Target, a bacterial ArsR/SmtB family metalloregulator: MIYYIRIFKYIGGNKLQELLKIFKALGDETRIRLLKLLEQRELCVCELMQALDMTQSRVSRNLGILKNAGLVKDRRDGLWVHYSLNNEVEPYIKAILEMMKISCNDDKVIKADILALGKAKKIGEISNS

Starting minibinder: MIRKVLVKMFKTIAETLENSPNPDFDDIIDKAKKRFKEVGLDDFALEFAVAIFKEVEKELKKD

Here is the predicted structure of the unmutated complex.
Amino acid sequence: MIYYIRIFKYIGGNKLQELLKIFKALGDETRIRLLKLLEQRELCVCELMQALDMTQSRVSRNLGILKNAGLVKDRRDGLWVHYSLNNEVEPYIKAILEMMKISCNDDKVIKADILALGKAKKIGEISNS
Amino acid sequence: MIRKVLVKMFKTIAETLENSPNPDFDDIIDKAKKRFKEVGLDDFALEFAVAIFKEVEKELKKD
């Protein structure tokens, strides 16, 4: 028992810091709503702004926190930045994301966000059809 | 599960880790289990947290 306790005491400082960063990033309603939207598909910042009814500054800041925690990744494709769930992650991050898939699906705010996403359009593509 | 409960779960896990200056994963899991029951989180959320900590522990034991 003493040897196992010493092993646990020496969890690498970087690993503990990464775990804290991840769980602190997830301890926010806006960031949970962003992640639940990104479960639907890869999304641009403009679509997320419209679905959440939030400013670009607020959405981008929260996406940056999620990216720094390794939960999402960005991709620049021409003029637009796209975000997606990070699928190249360590097993413990993958477990977090899998739990989120089965969570909050009946939450009224999450459902409203997904409905609003269905009406969202990229800013550069807003035109008469 | 509603989003507020999920947020509370993650905040609770983060607080437990931050307040354990010598982290013992078994102790952290026991503390999280108590708090999950207090806030009405189900066993799935607890199994998820346990799985995370076991994966981290496994990585540390490779060396």
């Amino acid at each position: 028992m003493i040897y196992y306790i010493r092993i646990f005491k020496y969890i690498g400082g970087n690993k503990l810091q990464e775990l804290l960063k991840i769980f602190k990033a997830l301890g926010d309603e806006t960031r949970i709503r962003l992640l639940k939207l990104l479960e639907q598909r890869e999304l641009c910042v403009c679509e997320l702004m419209q679905a959440l009814d939030m400013t670009q500054s607020r959405v981008s800041r929260n996406l940056g926190i999620l990216k720094n925690a390794g939960l999402v990744k960005d991709r620049r494709d021409g003029l637009w930045v796209h975000y997606s769930l990070n699928n190249e992650v360590e097993p413990y991050i993958k477990a977090i994301l899998e739990m989120m898939k089965i969570s909050c699906n009946d939450d009224k705010v999450i459902k409203a966000d997904i409905l609003a996403l269905g009406k969202a359009k990229k800013i550069g593509e807003i035109s008469n059809s | 599960m509603i989003r507020k409960v999920l947020v509370k779960m993650f905040k609770t896990i983060a607080e437990t880790l931050e307040n354990s200056p010598n982290p013992d994963f078994d102790d952290i899991i026991d503390k999280a289990k108590k708090r999950f029951k207090e806030v009405g989180l189900d066993d799935f959320a607890l199994e998820f947290a346990v799985a995370i900590f076991k994966e981290v522990e496994k990585e540390l034991k490779k060396d």

The site is a largely helical target surface, with hydrophobic L19, F23, I32, I96 and M99 bordered by charged K15, K24, E29, E90 and D107. The binder meets it mainly through helices 1 and 3. Every structure and outcome here is a computed prediction, not a laboratory measurement. Each step alters the incumbent, the best design so far.

## Step 1

Do V to G at position 7, K to Y at 11 and L to K at 60 push predicted affinity up or down?

Result: Far down, so the starting design stays. Binder V7 lies against target G27, D28, E29 and I32, K11 against target G27, and L60 against target I11. The variant cannot be placed reliably; glycine may both remove contact and weaken helix 1.

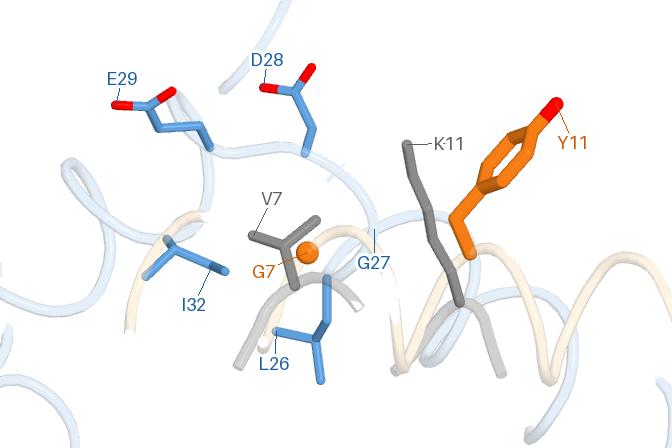
V7G and K11Y near target G27, E29 and I32, with old side chains gray, new ones orange and target residues blue. Only one of the repeated predictions is pictured each time, with dashes for its possible hydrogen bonds; the description keeps to bonds found in a majority of the models.

## Step 2

How would you summarise the predicted effect of F to Y at position 10 with E to W at 18?

Result: Greatly reduced binding; both are dropped. Binder F10 sits among target F23, L26, I32, I96 and M100, where a hydroxyl may be costly to bury. Tryptophan cannot keep binder E18's salt bridge to target K24. No dependable structure emerges to test either explanation.

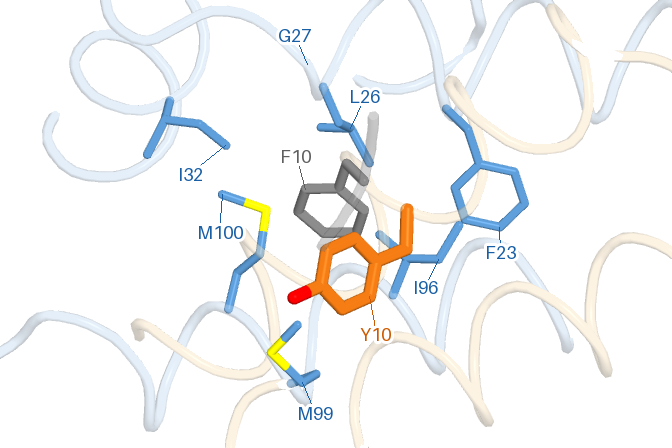
F10Y laid onto the earlier pose, among target F23, L26 and I96.

## Step 3

Do R to H at position 3 and F to D at 48 hurt predicted binding?

Result: Yes, and neither is kept. Histidine trades arginine's salt bridges to target E29 and D107 for hydrogen bonds, which probably suit this acidic patch less. Aspartate loses phenylalanine's contact with target I96 and M99, and the binder shifts.

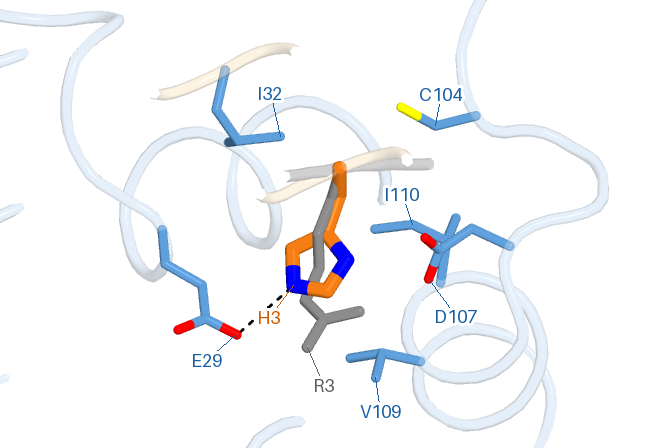
R3H beside target E29 and D107.

## Step 4

Which way do E to F at position 59 and L to F at 60 move predicted affinity?

Result: Up, making this the incumbent. Binder E59 pairs with target K15 but also lies near like-charged E90; F59 instead rests against both and target Y92. Binder F60 extends leucine's reach from target I11 to K15 and L19. Broader contact and less repulsion plausibly outweigh the lost salt bridge.

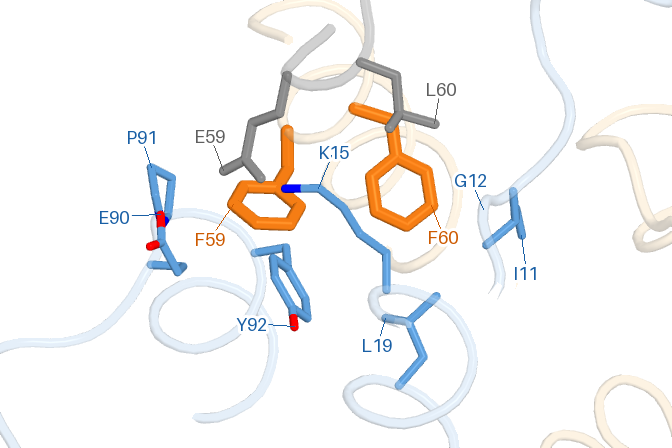
E59F and L60F near target I11, K15, L19 and Y92.

## Step 5

What is the predicted consequence of D to H at position 24 with K to Q at 61?

Result: Essentially unaltered binding, so the incumbent stands. In the binder's loop, histidine meets target K9 and Y10 just as aspartate does. Binder K61 has no lasting contact, and glutamine only grazes target K9.

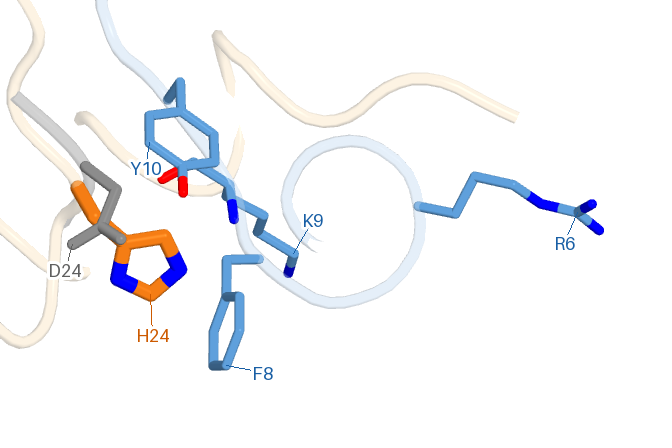
D24H beside target K9 and Y10.

## Step 6

Is predicted binding harmed by L to E at position 6 and D to P at 24?

Result: Yes, badly; both are discarded. Glutamate hydrogen-bonds to target S103 but loses leucine's contact with target I32, and its charge may suit that greasy spot poorly. Proline gives up target K9 and Y10, while neighbouring binder P23 lets go of target I11.

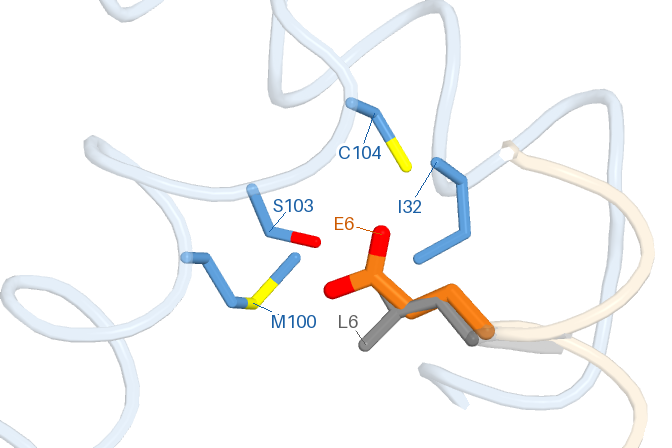
L6E near target I32, S103 and C104.

## Step 7

Would you expect F to W at position 10 and F to L at 59 to raise or lower affinity?

Result: Predicted affinity falls sharply, and the incumbent stays. Tryptophan gains target M99 and M100 but loses I32, perhaps fitting the hollow awkwardly. Leucine keeps target Y92 but leaves K15 and E90. Either substitution could be responsible.

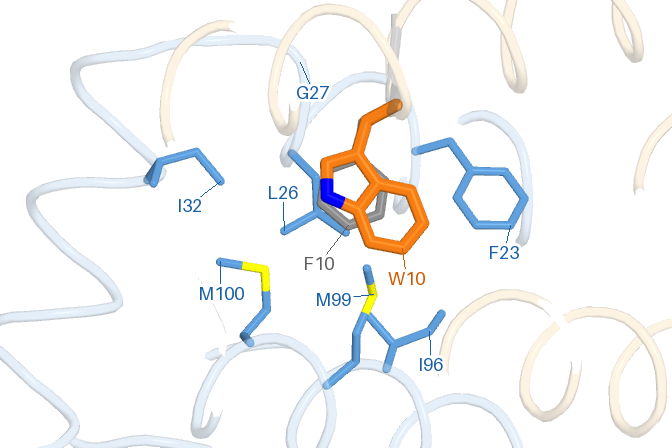
F10W among target F23, I32, I96 and M99.

## Step 8

In short, what do I to F at position 2 and E to D at 18 do to predicted binding?

Result: Little, so neither is kept. Phenylalanine settles against target D107, which isoleucine only brushes. Aspartate preserves the salt bridge to target K24 and touches L20, suggesting that either acid can serve.

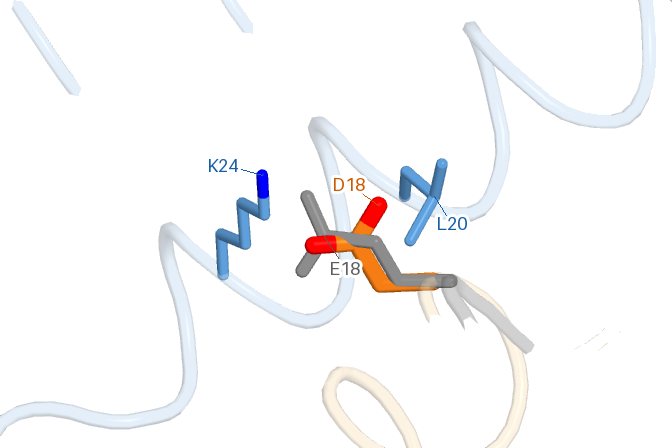
E18D beside target L20 and K24.

## Step 9

Does predicted binding suffer with I to M at position 2 and L to A at 17?

Result: Yes; the incumbent remains. Methionine, like isoleucine, hardly meets the target. Binder L17 spans target L16, L20 and F23, whereas alanine reaches only L20, and the binder shifts. An underfilled hydrophobic patch is the likelier cause.

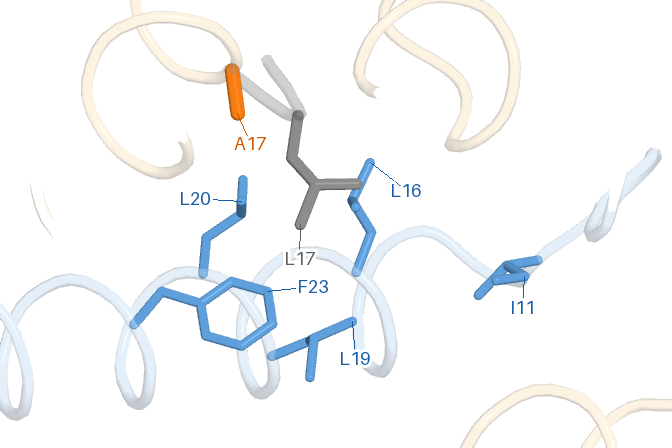
L17A facing target L16, L20 and F23.

## Step 10

Do N to D at position 22 and P to A at 23 send predicted affinity up or down?

Result: Neither direction, it seems, and both are left behind. Binder position 22 merely skims the target either way. Alanine loses proline's contact and backbone hydrogen bond with target I11, so these appear dispensable.

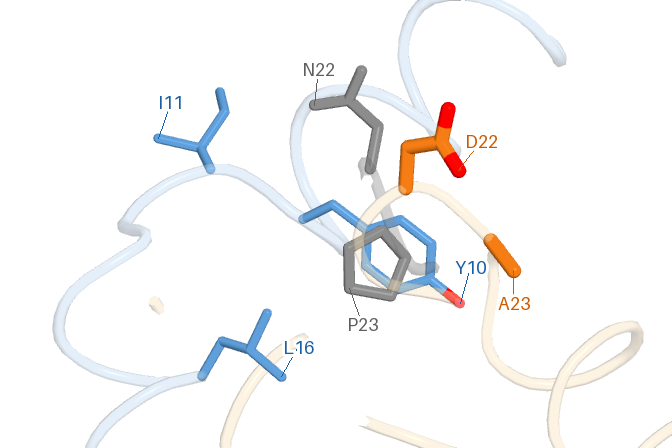
N22D and P23A near target Y10, I11 and L16.

## Step 11

How would you sum up predicted binding with A to D at position 14, L to V at 17 and F to L at 59?

Result: Much reduced; none is carried forward. Binder A14 sits against target F23 and K24, where aspartate may crowd a charge against the ring. The other substitutions shrink side chains facing target L20 and Y92, respectively. Without a trustworthy structure, the cause stays uncertain.

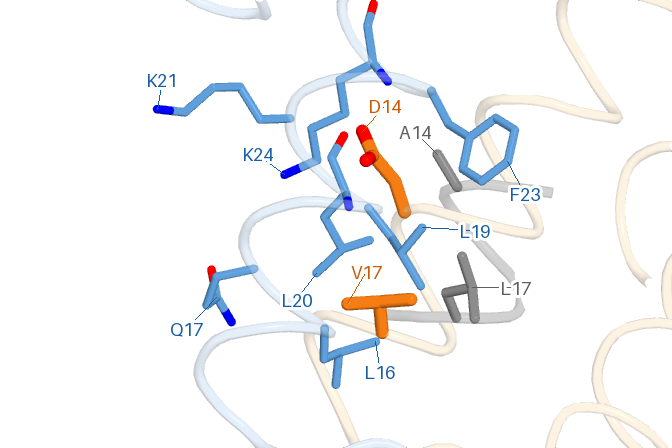
A14D and L17V laid onto the earlier pose, near target L20, F23 and K24.

## Step 12

Do D to K at position 24 and E to L at 55 weaken predicted binding?

Result: No, it is essentially unchanged, and the incumbent holds. Lysine keeps target Y10 but loses K9. Leucine retains target A95 and exchanges glutamate's contact with Y92 for M99, apparently an even trade.

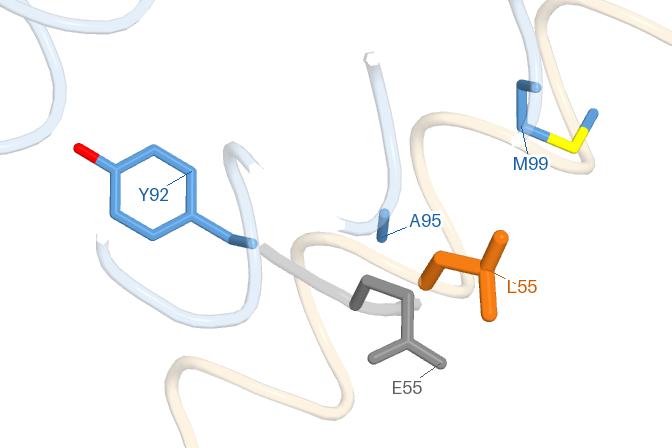
E55L near target Y92, A95 and M99.

## Step 13

Does predicted affinity rise or fall with R to W at position 3 and V to M at 56?

Result: It falls, so both are dropped. Tryptophan touches more of the target, including R33 and I110, but forfeits the salt bridges to E29 and D107. Methionine adds target F23 to valine's L19 and Y92. As in step 3, losing arginine's charge is a plausible cause, though not an isolated one.

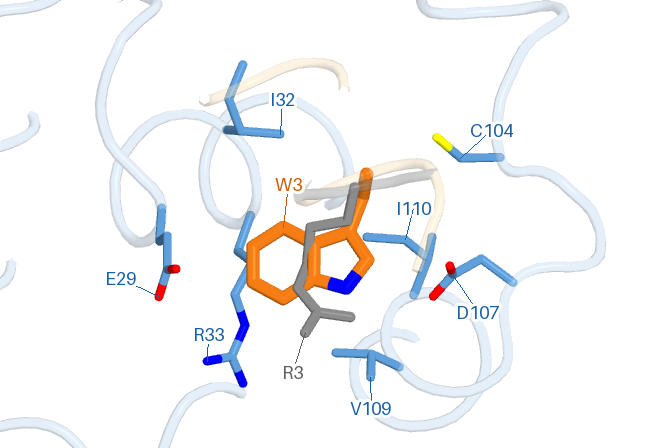
R3W among target E29, R33, D107 and I110.

## Step 14

What binding outcome is predicted for I to N at position 2, I to M at 13 and N to E at 22?

Result: Enhanced binding, and a new incumbent. The substituted residues explain little: position 2 still skims target C104 and D107, position 13 still meets target F23, and position 22 loses its faint touch. Elsewhere, binder L17 gains target L19 and binder F53 gains target F23, so a subtle resettling may contribute.

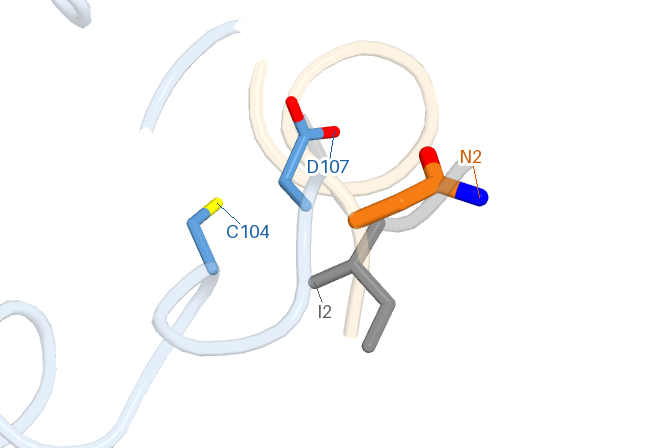
I2N near target C104 and D107.

## Step 15

Do L to V at position 17 and P to L at 23 hurt predicted binding?

Result: No, together they help, and both are kept. Valine gives up target L16 but holds L19, L20 and F23. Where binder P23 has no stable contact, leucine reaches target G12, K15 and L16, perhaps covering what valine leaves open. Valine's presence here suggests it does not alone explain step 11.

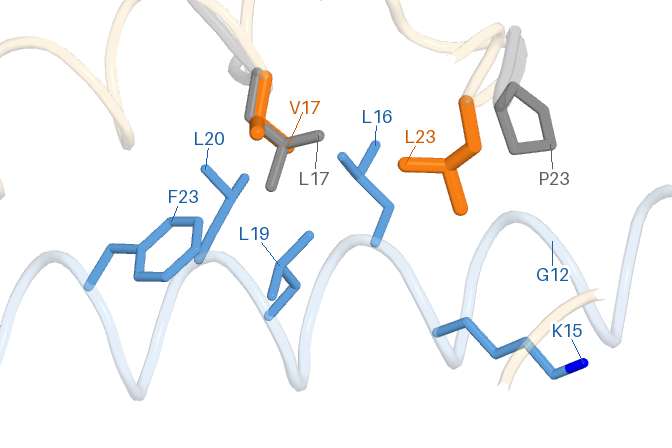
L17V and P23L near target K15, L16, L19 and F23.

## Step 16

In which direction do K to Q at position 11 and F to S at 48 move predicted affinity?

Result: Neither, apparently, so the incumbent stays. Glutamine keeps lysine's contact with target G27 and adds a hydrogen bond to its backbone. Serine loses phenylalanine's contact with target M99 and I102. Either the effects cancel or both are small.

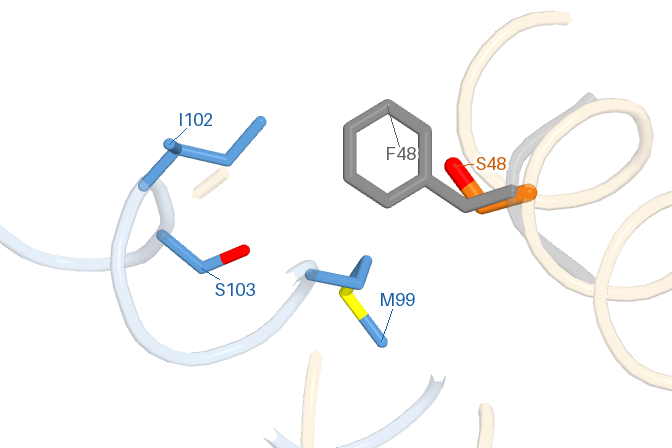
F48S near target M99 and I102.

## What the target wants

The best design carries the substitutions of steps 4, 14 and 15, and is predicted to bind far better than the start.

Final sequence: MNRKVLVKMFKTMAETVENSPELDFDDIIDKAKKRFKEVGLDDFALEFAVAIFKEVEKFFKKD

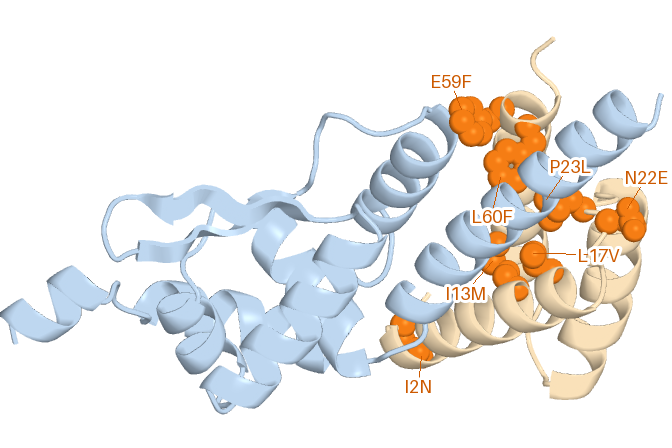
The final complex, with target pale blue, binder pale orange and side chains that differ from the start as orange spheres.

The predictions favor a hydrophobic face with charged partners at its edges, though substitutions come in groups and individual roles remain inferences. On the binder, they favor phenylalanine at 10 against target F23, L26 and I96, leucine at 6 against target I32, and valine or leucine at 17 over target L19, L20 and F23. Arginine at 3 suits target E29 and D107, and an acid at 18 suits target K24. Phenylalanines at 59 and 60 cover target Y92 and K15, with leucine at 23 reaching target L16. Binder positions 2, 22, 24, 48 and 55 tolerate some variation.

The predictions argue against acids at binder positions 6 and 14, glycine at 7, tyrosine or tryptophan at 10, alanine at 17, and giving up the charge at 3.